User: How does a small helical binder grip a site where greasy side chains sit among charged groups and exposed backbone, covering the first while finding partners for the rest? The target is a flagellin N-methylase from Methanoregulaceae, and the binder has 64 residues.

Target: MAYFCQQCGECCSVMGQVFSIIRQLDEFRFLFRNEYTGDTREVEVAPPLRRLFAESLIPAEWENPCPFLRRDQPLGLSFCTVHQTRPDVCREYQCWRVLVLDREGRRVARVMERRYLCLEDEGLRGKWEEFRESADGLEGEDWDRAVIGFFRGLGFRVCV

Starting binder: NLSPKEMAKKAMEKLMRIGSPKAEFLIRQLVSFLMRNFGKDITEEEAKKIVKEEMEKNYPFLLQ

Predicted complex (target, then binder):
Amino acid sequence: MAYFCQQCGECCSVMGQVFSIIRQLDEFRFLFRNEYTGDTREVEVAPPLRRLFAESLIPAEWENPCPFLRRDQPLGLSFCTVHQTRPDVCREYQCWRVLVLDREGRRVARVMERRYLCLEDEGLRGKWEEFRESADGLEGEDWDRAVIGFFRGLGFRVCV
Amino acid sequence: NLSPKEMAKKAMEKLMRIGSPKAEFLIRQLVSFLMRNFGKDITEEEAKKIVKEEMEKNYPFLLQ
């Protein structure tokens, strides 16, 4: 089974904390700095994505997006408009395996590799910890189904 | 002002919010970050120790 980006935008929607545009070289080329390491890289907005980059509105639910992240509303997909030239950081993360959203489409939780749950709604911490203890004996797909059932039982939308 | 340990903890929390990176990558990013901010006060070896201790404490699954 192969993993691939679902173009949901969830990881990239918080990448603004990592990167800054240091300088614009021309309309579609930029110097892009990793603020953790100080490394600077030239990135270029891909020609097919230049209209999307220049004209689309940034969704309000994106907390601190990468400056090059855009959403194509008709397709319902998110694009990294500098994908071919993107920094190494963007290649080192794995996609979510389970995504939990509220009714407004805000991120509630994500299951990443194996059993790492990133809980964004701290109000759920207590219920999650009780559930996690009850599910400790489950493995693989059984654990995934139990987690999905947990969040759906609380009224959240769960994407897989 | 944040101590090196406090800064590593906060930065690690933010990077883990993006996703689940490999441990070696996360360590490399955070050691660089500490050296940029505290390089006059700590050595690279001390930064590595700080980052690995915070990772072991809060995200031990990355070290397995």

Advisor: The starting binder uses two helices and the loop between them. Its loop residue Ile18 lies against the target's Cys11, Val14, Met15 and Tyr93, while its second helix runs past the target's Tyr36 and Thr37. All structures and outcomes here are computed predictions, untested by experiment. Each step edits the template, meaning the best binder so far.

User: What comes of Lys14 to Pro, Gln29 to Glu and Phe33 to Asn?

Advisor: The predicted gain is large, and this becomes the template. In the first helix, Lys14 offers only a backbone hydrogen bond to the target's Gln17, whereas proline's compact ring rests against Val14, Gln17 and Val18, plausibly suiting that largely nonpolar patch. In the second helix, Glu29 keeps the hydrogen bond to the target's Asn34 and adds contact with Val89, while Asn33 preserves the backbone bond to Tyr36. The whole binder also shifts, so no single edit can take the credit.

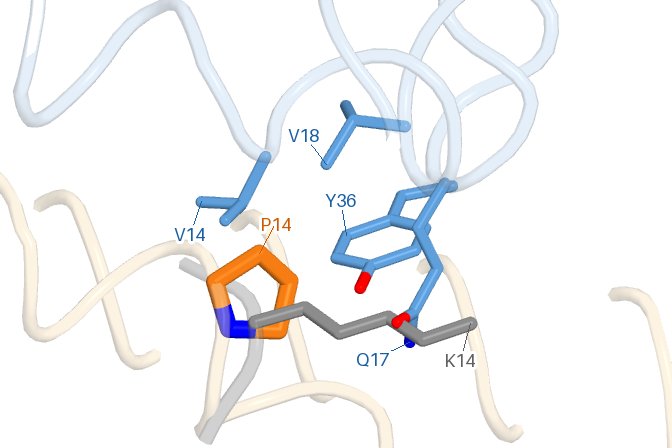
Lys14 to Pro beside the target's Val14, Gln17, Val18 and Tyr36, with the old binder laid onto the new pose, the old side chain gray, the new one orange and target residues blue. Throughout, dashed lines are the polar contacts of just the one model drawn; the text follows the consensus of the predictions, so the two can differ.

User: And Lys22 to Asp, Phe25 to Leu and Ser32 to Ala?

Advisor: Predicted affinity is higher, and all three edits carry forward. In the second helix, Phe25 lies against the target's Val89 and Glu92, while the smaller Leu25 meets Glu92 and Tyr93. Ala32 touches the target's Thr37 as serine does, and alanine generally favors helices. Loop residue 22 goes from grazing the target's Glu92 to having no lasting partner. A better fit or a steadier helix could account for the gain.

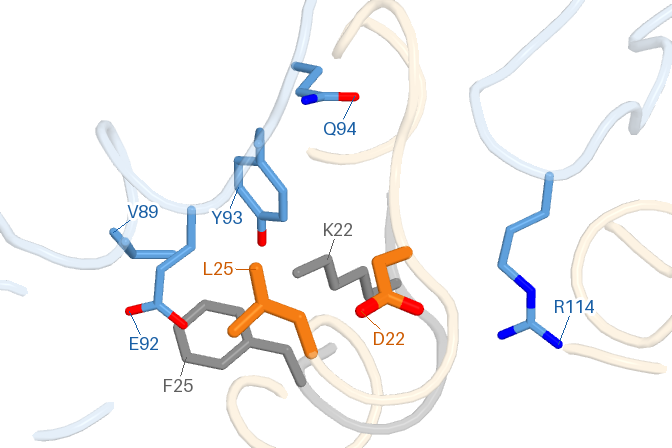
Phe25 to Leu and Lys22 to Asp, with the target's Val89, Glu92, Tyr93, Gln94 and Arg114.

User: How about Pro14 to His, Ile18 to Glu and Ser20 to Ile?

Advisor: This scores far below the template, with no reliable placement on the target. In the template, Pro14 touches the target's Val14 and Gln17, Ile18 covers Met15 and Tyr93, and Ser20 hydrogen-bonds to the backbone of Gln94 and Glu113. Glutamate would bring charge to a greasy spot, and Ile20 has no hydroxyl to offer, so either could contribute.

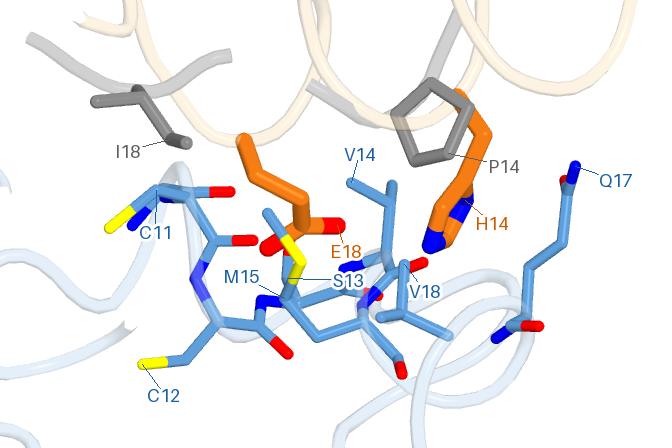
Pro14 to His and Ile18 to Glu, laid onto the template's pose near the target's Cys11, Val14, Met15 and Gln17.

User: What do Lys10 to Glu, Leu15 to Ser and Leu62 to Phe do?

Advisor: They are predicted to destabilize the complex greatly, leaving its arrangement uncertain. Leu15, in the first helix, sits against the target's Met15 and Tyr36, and small, polar serine would probably leave them poorly covered. Lys10 binds the target's Gln17 through a backbone hydrogen bond and Leu62 only brushes Tyr116, but those edits cannot be cleared.

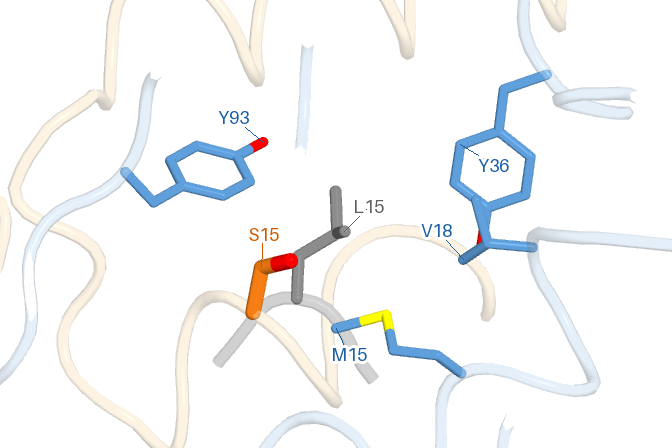
Leu15 to Ser, laid onto the template's pose beside the target's Met15, Val18, Tyr36 and Tyr93.

User: Suppose the edits are Pro14 to Arg, Ser20 to Asn, Glu29 to Met and Asn33 to Leu?

Advisor: The variant ranks far worse. Arg14 hydrogen-bonds to the target's Gln17 but gives up Val14. Asn20 retains the target's Met112 while losing the bonds to Gln94 and Glu113. Met29 trades the bond to the target's Asn34 for contact with Tyr36, and Leu33 keeps its backbone bond. The first helix also loses bonds at Lys10 and Ala11, so the added contacts apparently cannot repay the lost ones.

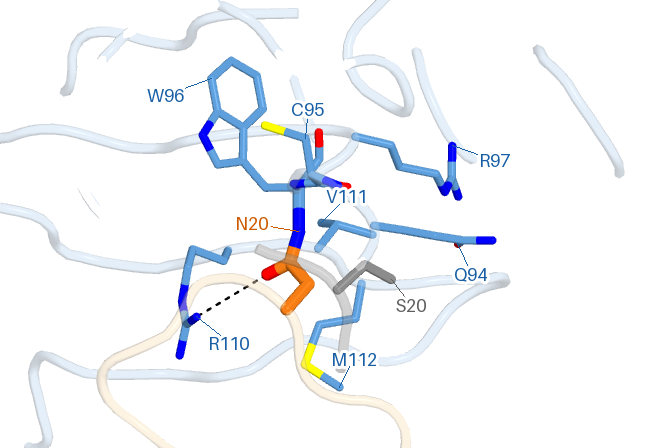
Ser20 to Asn, with the target's Gln94, Arg97, Arg110 and Met112.

User: What about Arg17 to Met, Asn33 to Val, Phe61 to Tyr and Gln64 to Val?

Advisor: The predicted loss is large, and no convincing complex emerges. Arg17, at the end of the first helix, lies along the target's Cys11 and Val14 and forms a salt bridge with Glu10. Methionine can mimic its greasy stem but not its charge. Valine is also a poor helix former for position 33. In the tail, Phe61 contacts the target's Met112 and Cys118 and Gln64 skims Tyr116, and the effects of editing them are unresolved.

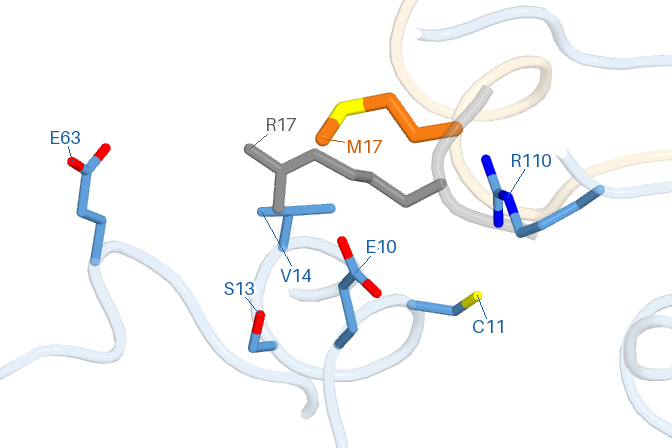
Arg17 to Met, with the target's Glu10, Cys11, Val14 and Glu63.

User: And Arg17 to Met alongside Asp22 to Asn and Glu29 to Arg?

Advisor: Predicted affinity is again far lower, with no dependable binding geometry. The recurring methionine strengthens the suspicion that the salt bridge to the target's Glu10 matters. However, Arg29 also reverses the charge of a residue that meets the target's Asn34 and Val89. Asp22 has no regular partner to lose.

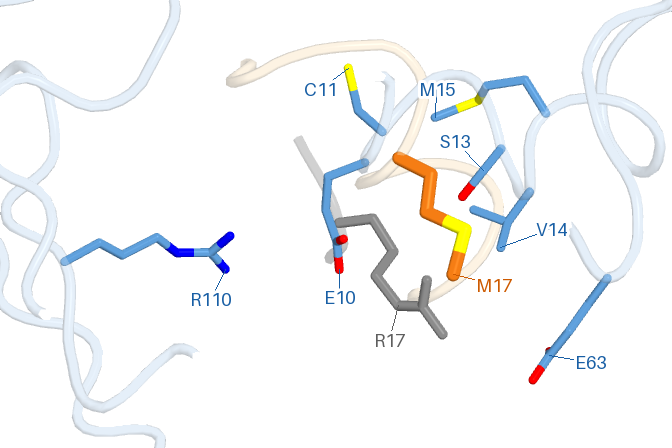
Arg17 to Met, laid onto the template's pose near the target's Glu10, Cys11, Val14 and Met15.

User: How do Arg17 to Phe, Leu25 to Ile and Arg36 to Val fare?

Advisor: They rank far worse, and the binder's position is unresolved. Arg36, in the second helix, pairs with the target's Glu35 and rests on Thr37 and Gly38, despite the like charge of nearby Arg33. Neither Val36 nor Phe17 can form a salt bridge, so both arginines' pairings are forfeited. Ile25 also changes the shape presented to the target's Glu92 and Tyr93.

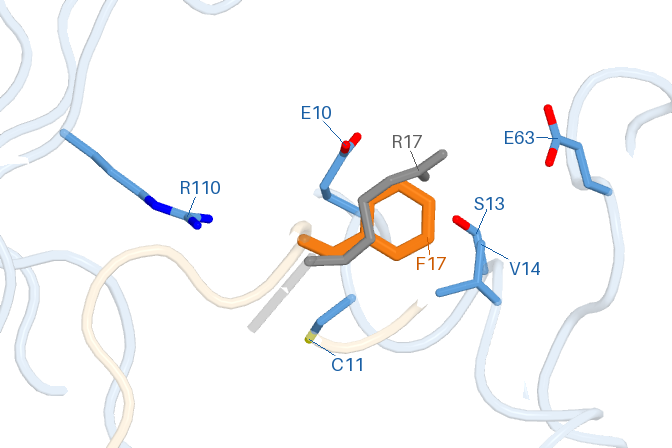
Arg17 to Phe, laid onto the template's pose beside the target's Glu10, Cys11, Ser13 and Val14.

User: What happens with Leu26 to Met, Glu29 to Gln and Ala32 to Phe?

Advisor: The variant scores far lower, without a trustworthy pose. All three sit in the second helix, where Leu26 meets the target's Tyr93, Glu29 meets Asn34 and Val89, and Ala32 meets Thr37. Glutamine makes the Asn34 bond in the starting design, so crowding by the bulky Phe32 seems a likelier cause, though it is not isolated.

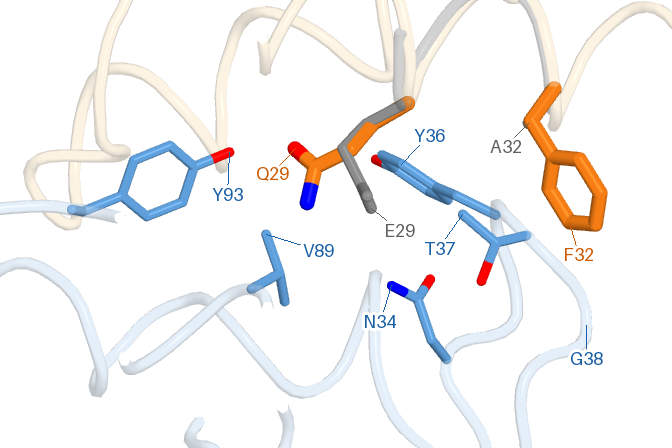
Glu29 to Gln and Ala32 to Phe, laid onto the template's pose near the target's Asn34, Tyr36, Thr37 and Val89.

User: And Ser20 to Trp, Pro21 to Val and Gln64 to Met?

Advisor: These bring a large predicted loss and no credible docking. Ser20 and Pro21 hold the loop against the target's Met112, with Ser20 also bonded to Gln94 and Glu113. Tryptophan may be too large here, and valine removes proline's backbone constraint. Gln64 has only a glancing contact at stake.

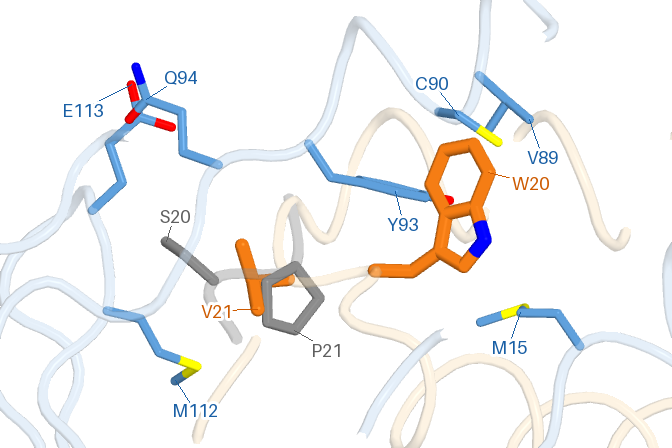
Ser20 to Trp and Pro21 to Val, laid onto the template's pose near the target's Tyr93, Gln94, Met112 and Glu113.

User: What of Lys10 to Phe, Pro14 to Leu, Asp22 to Glu and Leu30 to Met?

Advisor: Predicted affinity falls sharply, and the placement is unreliable. Lys10 and Pro14 both meet the target's Gln17, with Pro14 also on Val14, and larger hydrophobic groups may not fit there. Asp22 has no steady partner and Leu30 only grazes the target's Tyr36, so their contacts explain little.

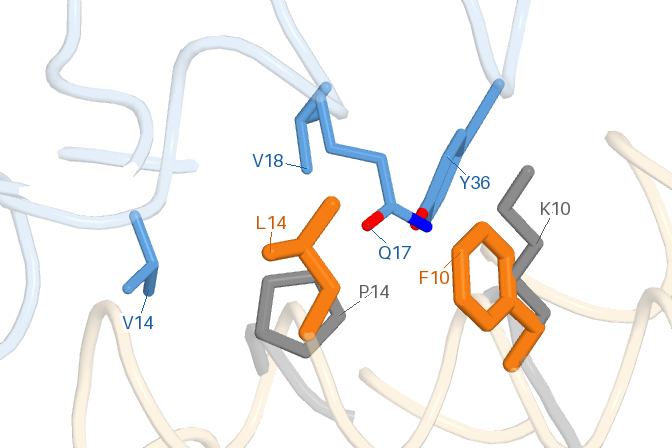
Pro14 to Leu and Lys10 to Phe, laid onto the template's pose beside the target's Val14, Gln17, Val18 and Tyr36.

User: What follows from Pro14 to Ala, Leu25 to Ile and Leu26 to Met?

Advisor: The design ranks far below the template. Ala14 keeps the target's Gln17 but loses Val14, and the backbone bonds at Lys10 and Ala11 disappear, as they do in the Arg14 variant. That suggests proline helps seat the first helix. Ile25 keeps leucine's partners, but Met26 hardly reaches the target's Tyr93, which could also be costly.

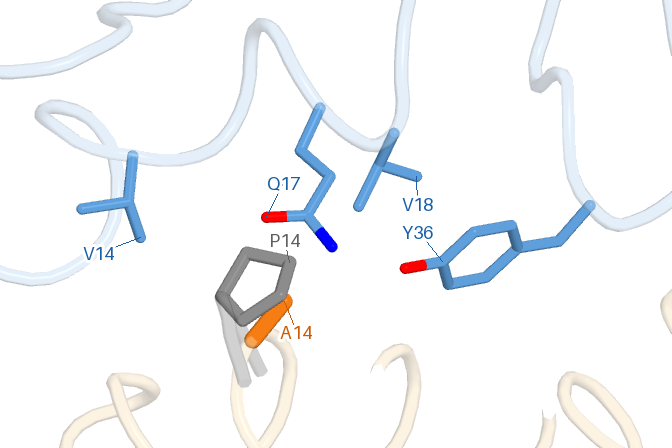
Pro14 to Ala, with the target's Val14, Gln17, Val18 and Tyr36.

User: How about Ile18 to Thr, Arg36 to Lys and Phe61 to Tyr?

Advisor: The set is predicted to destabilize the complex substantially. Thr18 keeps the backbone bond to the target's Arg110 but leaves Met15 and Tyr93 for Glu10 and Cys11, perhaps being too small and polar to cover that patch. Lys36 still pairs with the target's Glu35 but loses Thr37 and Gly38. Tyr61 moves from the target's Met112 and Cys118 to Glu129, and the binder's Ser20 lets go of Gln94.

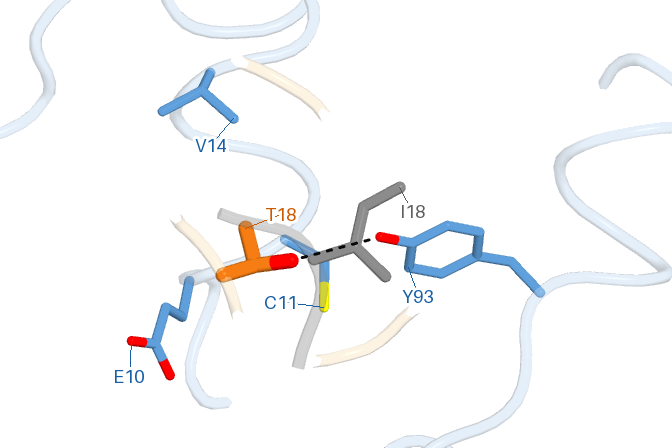
Ile18 to Thr, with the old binder laid onto the new pose near the target's Glu10, Cys11, Val14 and Tyr93.

User: And Ala11 to Gly, Ser20 to Asp, Asn33 to Met and Tyr59 to His?

Advisor: This scores above the template and replaces it. Asp20 keeps serine's bonds to the target's Gln94 and Glu113 and adds a salt bridge with Arg97. In the tail, His59 rests on the target's Tyr116 and hydrogen-bonds to it, where Tyr59 has no lasting contact. Gly11 and Met33 retain their backbone bonds to the target's Tyr36, though Gly11 loses alanine's packing. The new polar pairings may explain the gain, even with the binder's Asp22 now near the target's like-charged Glu113.

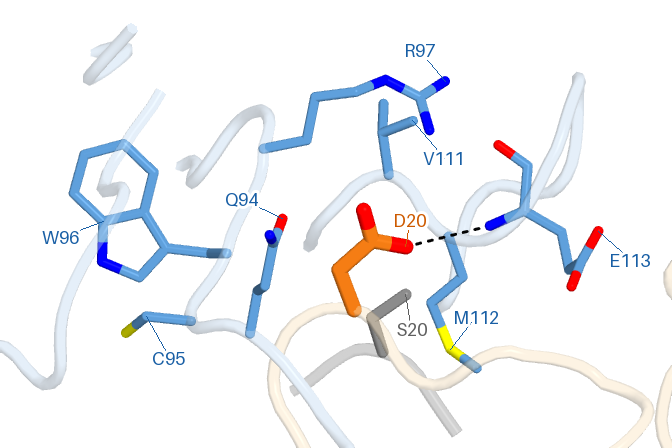
Ser20 to Asp, with the target's Gln94, Arg97, Met112 and Glu113.

User: What do Ile18 to Val, Gly19 to Pro, Leu25 to Glu and Leu62 to Arg give?

Advisor: They give a large predicted loss, with no well-defined complex. Ile18 and Gly19 both make backbone bonds to the target's Arg110, and proline would restrict this loop and remove an amide hydrogen. Val18 offers less cover for the target's Met15 and Tyr93, while Glu25 would put a negative charge beside Glu92. Arg62 replaces a leucine lying on the target's Glu113 and Tyr116. Any of these might contribute.

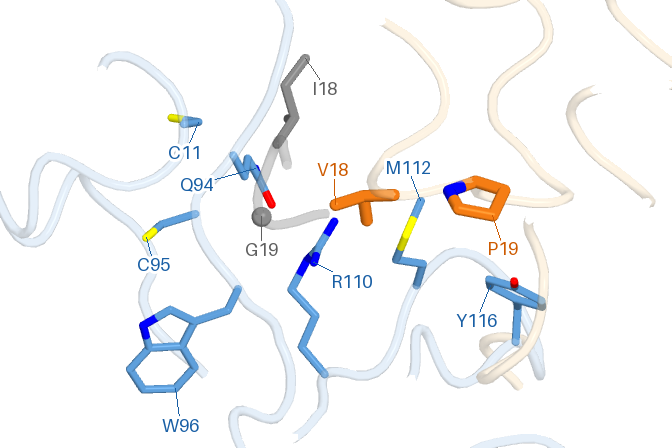
Ile18 to Val and Gly19 to Pro, laid onto the template's pose near the target's Cys11, Gln94, Arg110 and Met112.

User: And Arg17 to Gln, Asp20 to Glu and Leu62 to Asn?

Advisor: The variant ranks much worse, and the binder shifts. Gln17 loses the salt bridge to the target's Glu10 and just brushes Val14. Glu20 keeps aspartate's charge yet loses the bonds to the target's Gln94, Arg97 and Glu113, suggesting that length matters here. Asn62 only skims the target's Tyr116 and Leu117, where leucine rests on Glu113 and Tyr116.

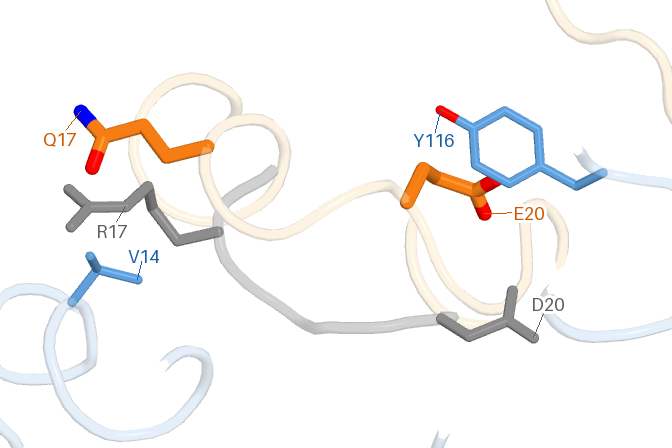
Asp20 to Glu and Arg17 to Gln, with the old binder laid onto the new pose near the target's Val14 and Tyr116.

User: Which design comes out best, and what does this target want?

Advisor: The best is the template that introduces Gly11, Asp20, Met33 and His59. It ranks far above the start, and its predicted interface is confident.

Final binder: NLSPKEMAKKGMEPLMRIGDPDAELLIRELVAMLMRNFGKDITEEEAKKIVKEEMEKNHPFLLQ

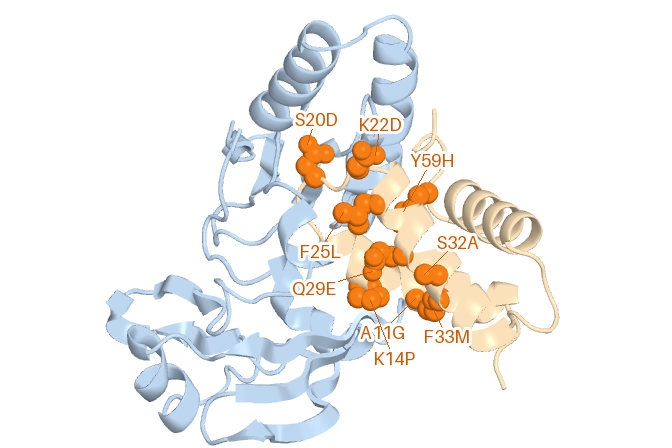
The final complex, with the target pale blue, the binder pale orange and side chains that differ from the start as orange spheres.

Because edits come in groups, each preference is an inference. The predictions favor Pro14 against the target's Val14, Gln17 and Val18, with hydrophobic Leu15, Ile18, Leu25 and Leu26 around the target's Met15, Tyr36 and Tyr93. They favor charges with matching partners: the binder's Arg17, Asp20 and Arg36 facing the target's Glu10, Arg97 and Glu35, respectively. The binder's Glu29 and His59 supply hydrogen bonds to the target's Asn34 and Tyr116.

Backbone bonding matters too, with the binder's loop meeting the target's Arg110 and Gln94, and position 33 meeting Tyr36 with varied side chains. The predictions argue against polar residues at binder positions 15, 18 and 25, a neutral residue at 17, proline at 19, anything longer or bulkier than aspartate at 20, and a large ring at 32.